The target is YabP, a sporulation protein from a Bacillota bacterium. Its binding site is formed by two stretches of strand and their adjoining loops, and the binder is a minibinder of 80 residues. Every structure and binding outcome described here is computed rather than measured.

Target sequence: MKGVLLLDDKKVAGNKHEVVLLNRERLTVDGIINVESFDEHEAILETEAGVLEIRGRQLHVKELNVDVGSLIIEGFIQSLEYTAEPGSKRKGLFGRLLK

Starting binder: MRRRRVYRIPFEFYFEKRGDRTIIRAKPPEYPPDNPELEEIYLELKELREEVKNDYREFLRRLFRIKRRYERLKRRLERQ

Predicted starting complex, target first:
């Protein structure tokens, strides 16, 4: 089965990123540029909308499509947090004090 | 006029946990690679899937490196 309904339904020009969380047990993510790290407790994904940090327990990959930038994660999802803006790795430091 | 389609190697994977092992299945290409450079990439992907021992970090790191090589090769072949 295709993992992301929105990807099949329509292709939109631009930088699309969607996250679908089912029962805190299955997480579907698209708009992925890179998977920076992944283990049973944490996934760090570079996405079109920024760096997404996913924390949980017994996390594992179910499906990965690098051609369209999508990932299905299963396990126990505890949190999702965007820790950096798209295209910026140090924006917080320069944006607060030096400007 | 020559068709501009290049054989595509899908980078689409399905993971199945079997105890402490992970079995990785890949979507097969529509046509087998008939270019030596594409064949090399396809074989590297096959070997990568057979070497996994539940270490997703190493698999993902190597996978993205292979993907970048494939994309550069694909652009080159489409431009020829």

One part of the site runs from target V61 to D67, and the other includes target V35, E36, S37 and F38. The binder's first strand and the loop before it lie alongside the former, with F11, F13 and F15 making backbone hydrogen bonds to target V66, L64 and K62, respectively. Its second helix spans both parts, presenting Y56, L60, L63, F64 and K67. Residues belong to the binder unless marked as the target's. Each trial is made from, and compared with, the working design, meaning the best so far.

The likely effect of F11T and K67Y, in trial 1, is that binding, as predicted, gets much weaker. T11 keeps the backbone bond to target V66 but loses the one to target D67. On the helix, tyrosine replaces the lysine's salt bridge to target D67 with packing and a hydrogen bond, and the binder shifts. Either the missing phenyl ring at position 11 or the missing charge pair could be responsible.

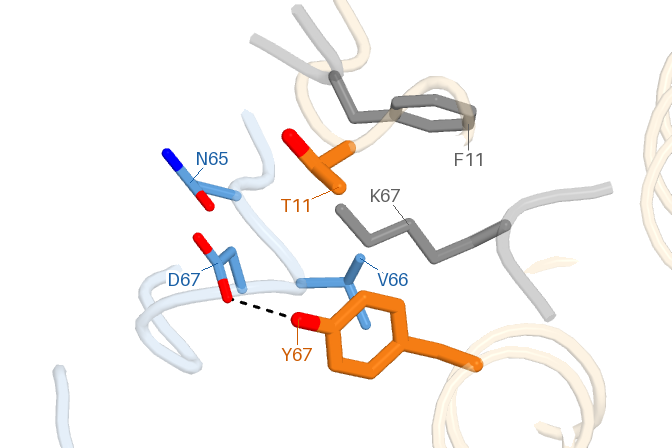
F11T and K67Y beside target N65, V66 and D67, with old side chains in gray, new ones in orange and target residues in blue. Here and below, any dashes link polar atoms that lie close in one sampled model; the discussion ignores those that don't recur across predictions.

Given F11I and Y14R, the variant in trial 2 is expected to fall far short of the working design in binding YabP. F11 ordinarily rests against target V66, and Y14 against target E63. Isoleucine stays hydrophobic and arginine could in principle pair with the glutamate, yet no reliable bound arrangement emerges.

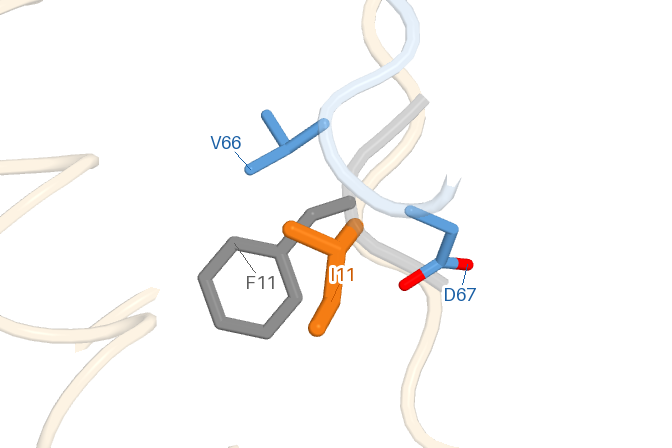
F11I beside target V66 and D67.

Introduce F11V and K17R, as trial 3 does, and what you get is a steep decline in predicted binding. The binder cannot be placed with confidence. Arginine preserves the charge of K17, which lies against target H60, so the loss of bulk beside target V66 seems the likelier cause.

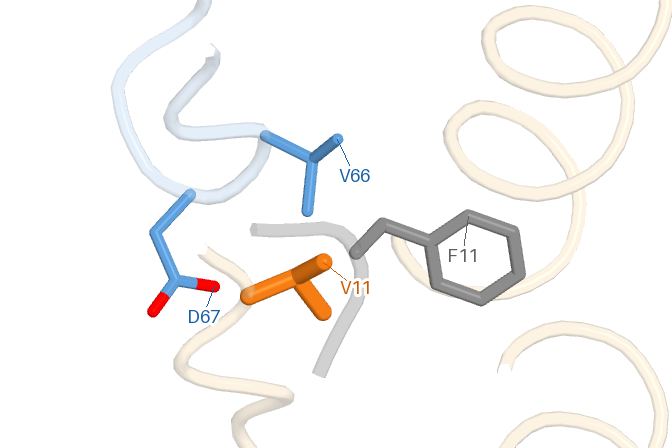
F11V beside target V66 and D67.

In trial 4, E12F with F15L is predicted to impair binding severely. Phenylalanine cannot make the side-chain hydrogen bond that E12 offers target N65, and leucine supplies less surface than the ring covering target V61, K62 and L64. The resulting complex is too uncertain to show which strand swap matters more.

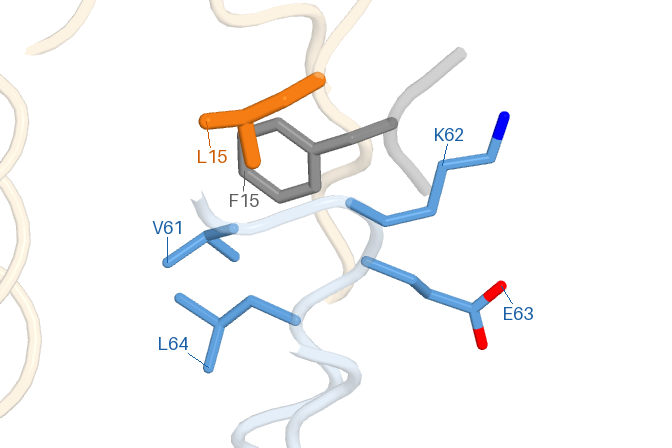
F15L beside target V61, K62, E63 and L64.

The predicted effect of R5E and Y56P, in trial 5, is that binding gets much weaker. R5 sits in a loop with no lasting target contact, whereas Y56 meets target F38, H60 and V61. The variant finds no dependable position. Proline is the natural suspect, since it removes the ring and lacks the backbone amide hydrogen that a helix uses.

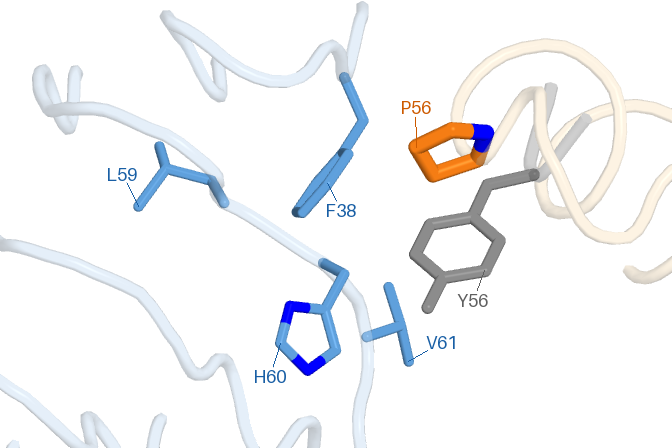
Y56P beside target F38, L59, H60 and V61.

Given F11R and F15W, the variant in trial 6 is expected to bind far less well than the working design. Arginine brings a charge to the position facing target V66, and tryptophan enlarges the ring beside target V61 and L64. Polarity and crowding are plausible problems, though there is no trustworthy model of the new contacts.

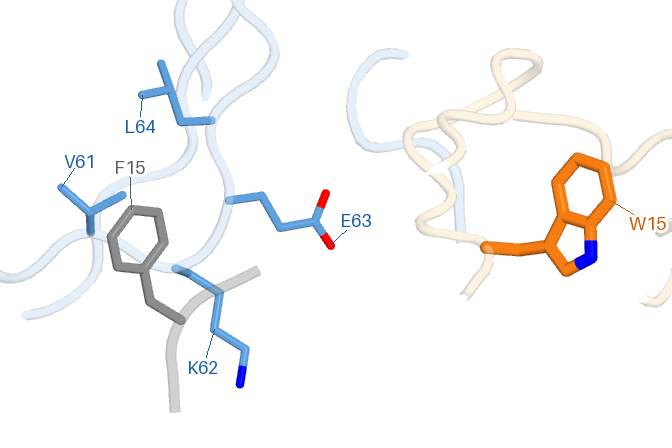
F15W near target V61, K62, E63 and L64, with the variant laid onto the earlier design's pose.

Introduce I9R and Y56F in trial 7 and the prediction is a large decline in binding. Loop residue 9 only grazes the target, before and after. Without the tyrosine hydroxyl, residue 56 keeps target F38 and V61 but leaves target H60. The binder also shifts and F64 parts from target V66, so the cost may lie in how the whole helix sits.

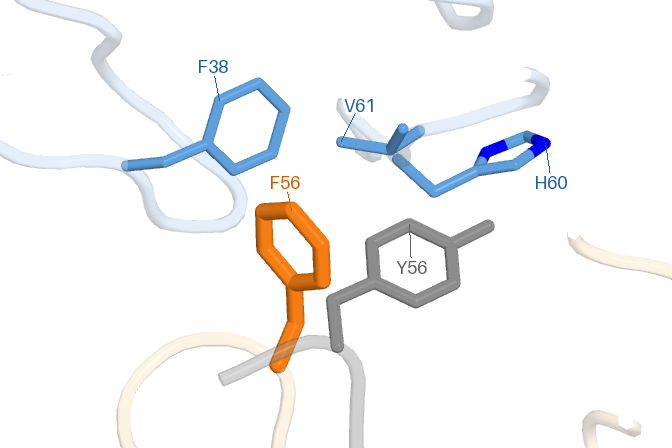
Y56F beside target F38, H60 and V61.

In trial 8, Y56I with L63A is predicted to improve binding. Both helix side chains shrink: I56 retains target V61 while giving up target F38 and H60, and A63 merely brushes target V66, which the leucine presses against. Meanwhile F13, F59 and L60 all gain packing against target L64. Less bulk may let the strand and helix close around that leucine, though neither swap can be credited alone. Both enter the working design.

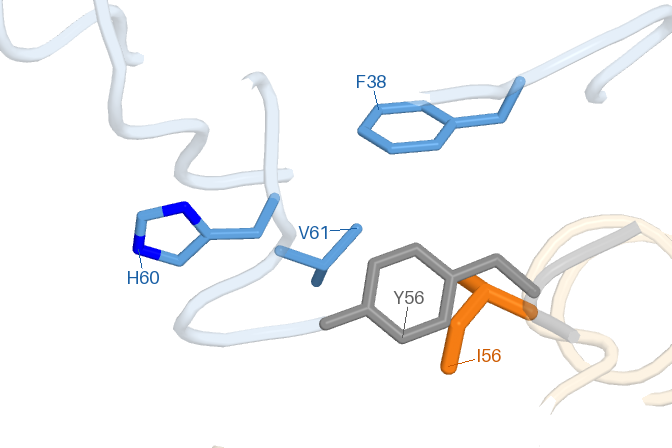
Y56I beside target F38, H60 and V61.

The expected effect of I56W and R57Q, in trial 9, is that binding weakens greatly. Tryptophan reaches target F38 as well as V61. Glutamine, however, loses the arginine's hydrogen bond to the backbone of target E36 and its contact with target S37, and F15 leaves target L64. Reaching target F38 with a large ring apparently does not make up for the other changes.

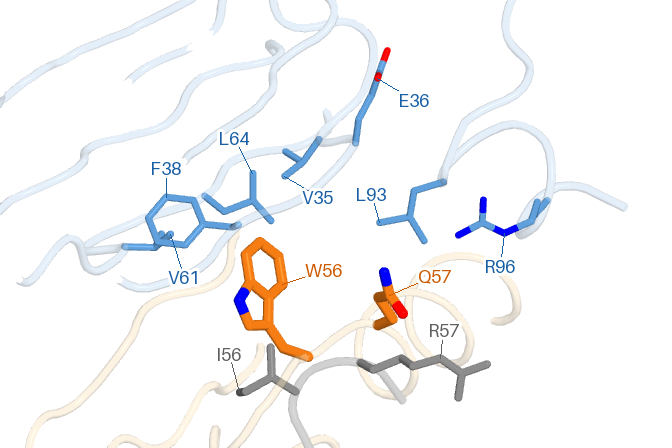
I56W and R57Q near target V35, E36, F38, V61 and L64, with the old binder laid onto the new pose.

Given F11E and F13E, the variant in trial 10 is expected to fall far below the working design in binding. The rings lying against target V66 and L64 both give way to carboxylates, and no convincing complex forms in the model. Charged groups are costly to strip of water, and these hydrocarbon neighbours presumably offer little in return.

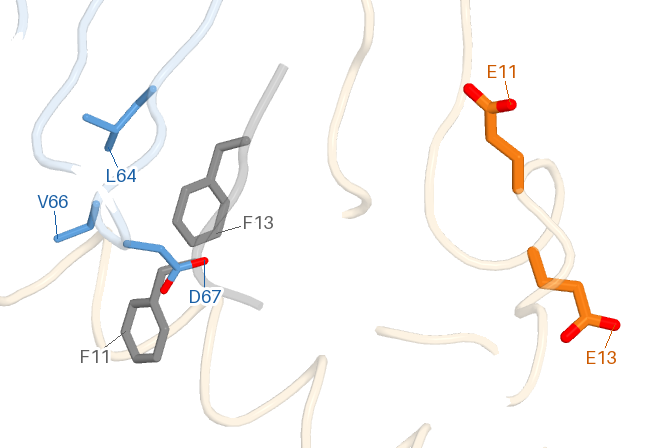
F11E and F13E near target L64, V66 and D67, with the variant laid onto the earlier design's pose.

Introduce F15I and R57K in trial 11 and what you get is a sharp drop in computed binding. I15 preserves the backbone bond to target K62 but no longer reaches target L64. K57 stays against target S37 but lacks the hydrogen bond to target E36. Hydrophobicity and charge are conserved, which suggests that side-chain shape matters at one or both positions.

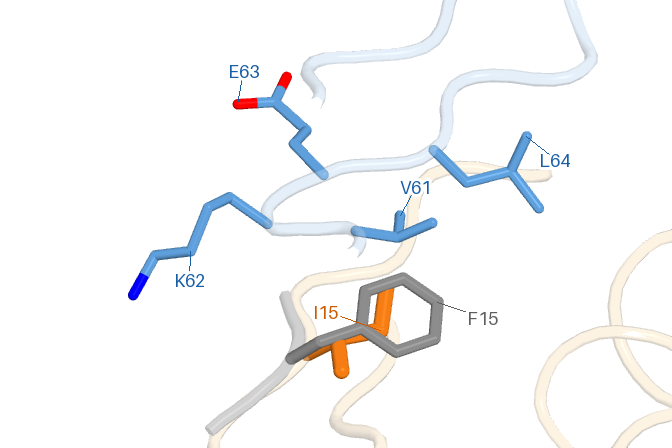
F15I beside target V61, K62, E63 and L64.

In trial 12, I9V with K17G does serious harm to predicted binding. In the working design I9 only skims target D67 and K17 has no persistent partner on the target, so contacts do not explain why the variant's placement becomes uncertain. Glycine's flexibility may loosen the first strand.

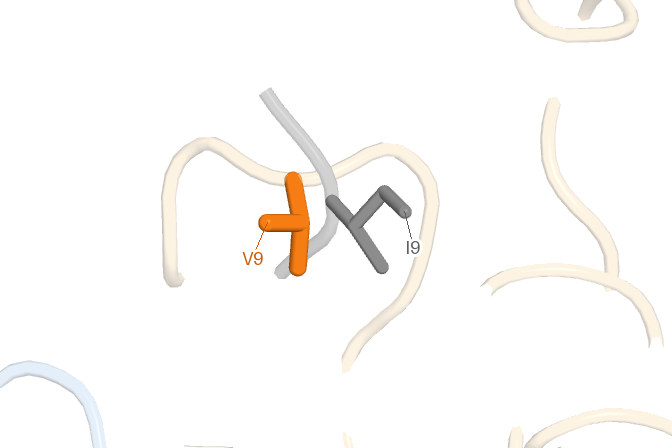
I9V, with the variant laid onto the earlier design's pose and no target residue close enough to be drawn.

The modelled effect of P10L and A63L, in trial 13, is that binding gets far weaker. Residue 10 remains at the fringe of target D67. The restored L63 meets target V66 again, while F15 loses target E63 and L64. This fits a preference for a small residue at position 63, although removing proline may also relax the loop leading into the strand.

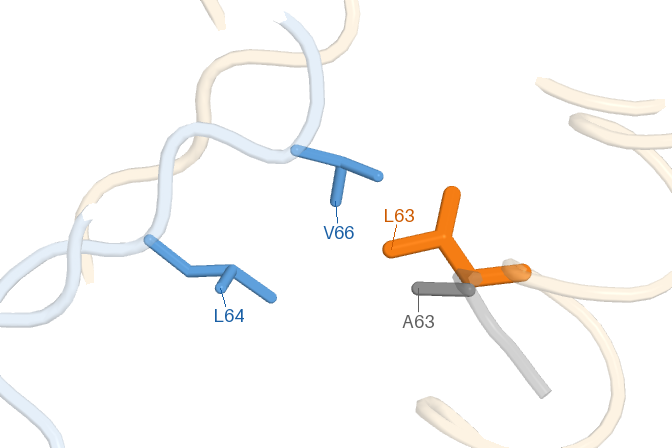
A63L beside target L64 and V66.

Given F11D and E12L, the variant in trial 14 is expected to trail the working design in binding by a wide margin. Leucine removes a negative charge near target D67, but aspartate installs another one next door, in place of the ring against target V66. That exchange looks unfavorable, though the new contacts cannot be established.

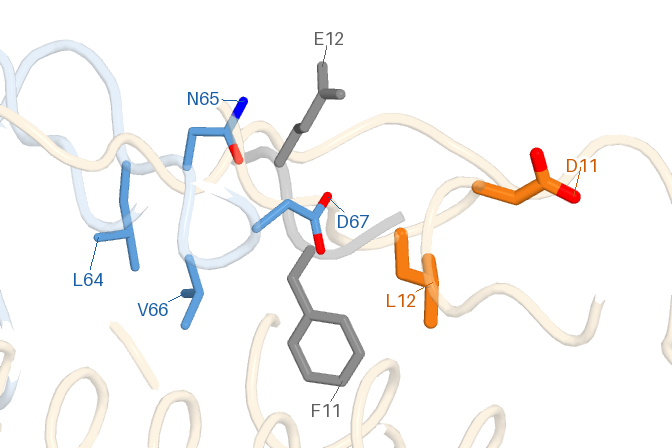
F11D and E12L near target L64, N65, V66 and D67, with the variant laid onto the earlier design's pose.

Introduce E12D and F15H in trial 15 and the result is a large fall in predicted binding. Aspartate retains the negative charge at a position close to target D67, while histidine offers a smaller, more polar ring to target V61 and L64. The binding geometry is unresolved, so a poorer hydrophobic match is only an inference.

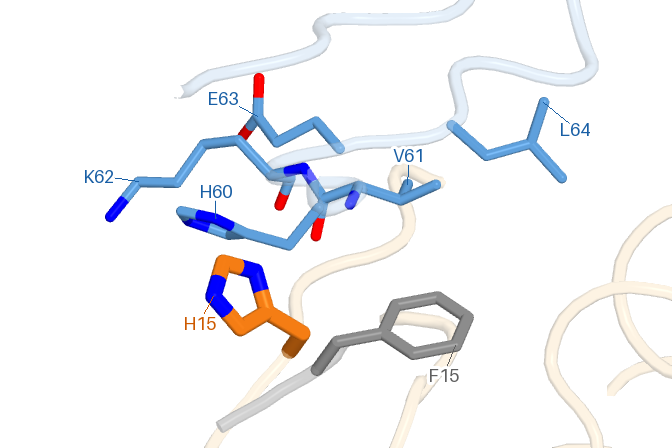
F15H beside target H60, V61, K62, E63 and L64.

In trial 16, F15Y with K67I is predicted to impair binding greatly. Tyrosine adds a hydroxyl to the ring lying along target V61 to L64, and isoleucine cannot form the salt bridge to target D67. Either could be costly, and the model settles on no clear arrangement that would distinguish them.

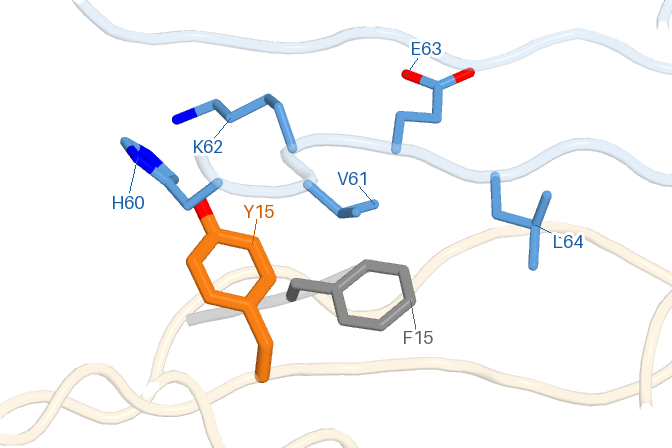
F15Y beside target H60, V61, K62, E63 and L64.

The predicted effect of E12I and L60V, in trial 17, is that binding gets stronger. I12 still lies against target N65, without the glutamate's like charge near target D67, and its branched side chain suits a strand. V60 keeps target V35 and L64 but gives up target F38, which I56 now reaches, and R57 gains packing against target E36. Relief of repulsion, a better seated helix or both may outweigh the losses, as F15 leaves target E63 and L64, and F64 leaves target I32. Both swaps enter the working design.

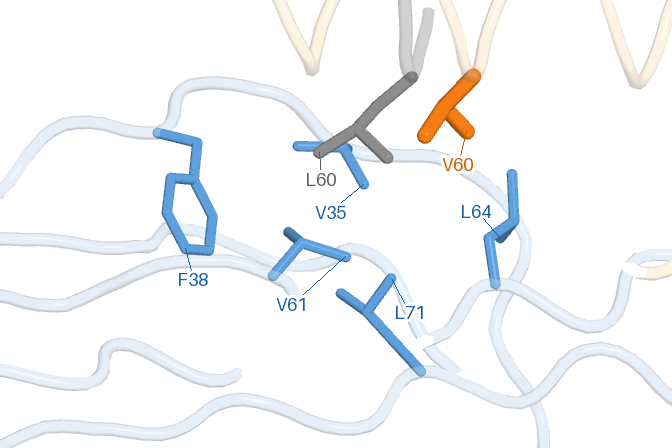
L60V beside target V35, F38, V61, L64 and L71.

Given I12N and K67M, the variant in trial 18 is expected to fall short of the working design in binding YabP. N12 still touches target N65, while methionine trades the salt bridge for wider packing on target L64, V66 and G69. The binder shifts, and R8 takes over the charge pairing with target D67. That seems insufficient compensation, since F11 loses its backbone hydrogen bond to the same aspartate and I56 leaves target F38 and V61.

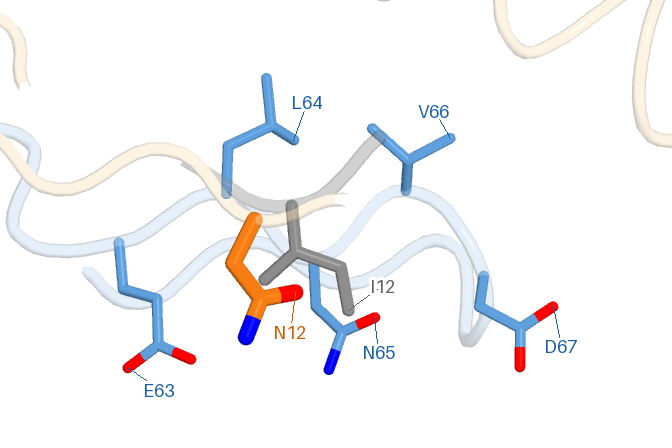
I12N beside target E63, L64, N65, V66 and D67.

The best design overall is that of trial 17. It carries E12I, Y56I, L60V and L63A, and is predicted to bind far better than the starting binder, through a confidently modelled interface.

Final binder: MRRRRVYRIPFIFYFEKRGDRTIIRAKPPEYPPDNPELEEIYLELKELREEVKNDIREFVRRAFRIKRRYERLKRRLERQ

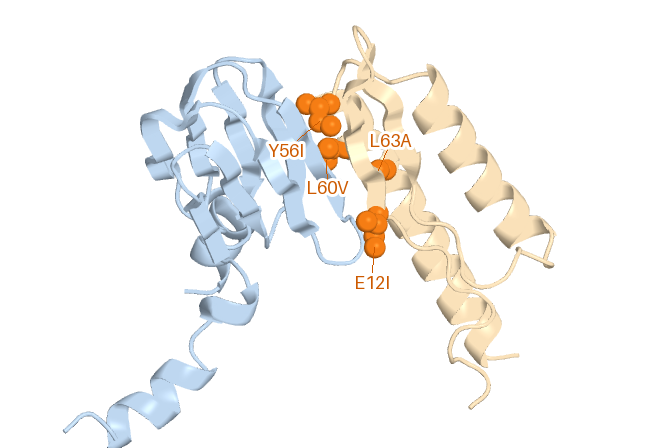
The whole final complex, with the target in pale blue, the binder in pale orange and the side chains changed by E12I, Y56I, L60V and L63A as orange spheres.

The predictions favor a binder that pairs its backbone with target K62, L64 and V66 and covers the nearby hydrophobic side chains with phenylalanines at positions 11, 13 and 15. Between these, an uncharged isoleucine at position 12 lies against target N65, and Y14 against target E63. Every variant that replaces one of the three phenylalanines is predicted to bind far more weakly, even with another hydrophobic or aromatic residue. Because the swaps come in pairs, however, each single-position preference remains an inference.

On the helix, the favored combination is compact and nonpolar: isoleucine at 56 against target F38 and V61, valine at 60 against target V35 and L64, and alanine at 63. Around these, F59 and F64 cover target L64 and V66, arginine at 57 reaches target V35 and E36, and lysine at 67 pairs with target D67. The predictions argue against proline or an aromatic ring at 56, renewed bulk at 63, glycine in the first strand, acidic residues at 11 to 13, and loss of the positive charge at 67.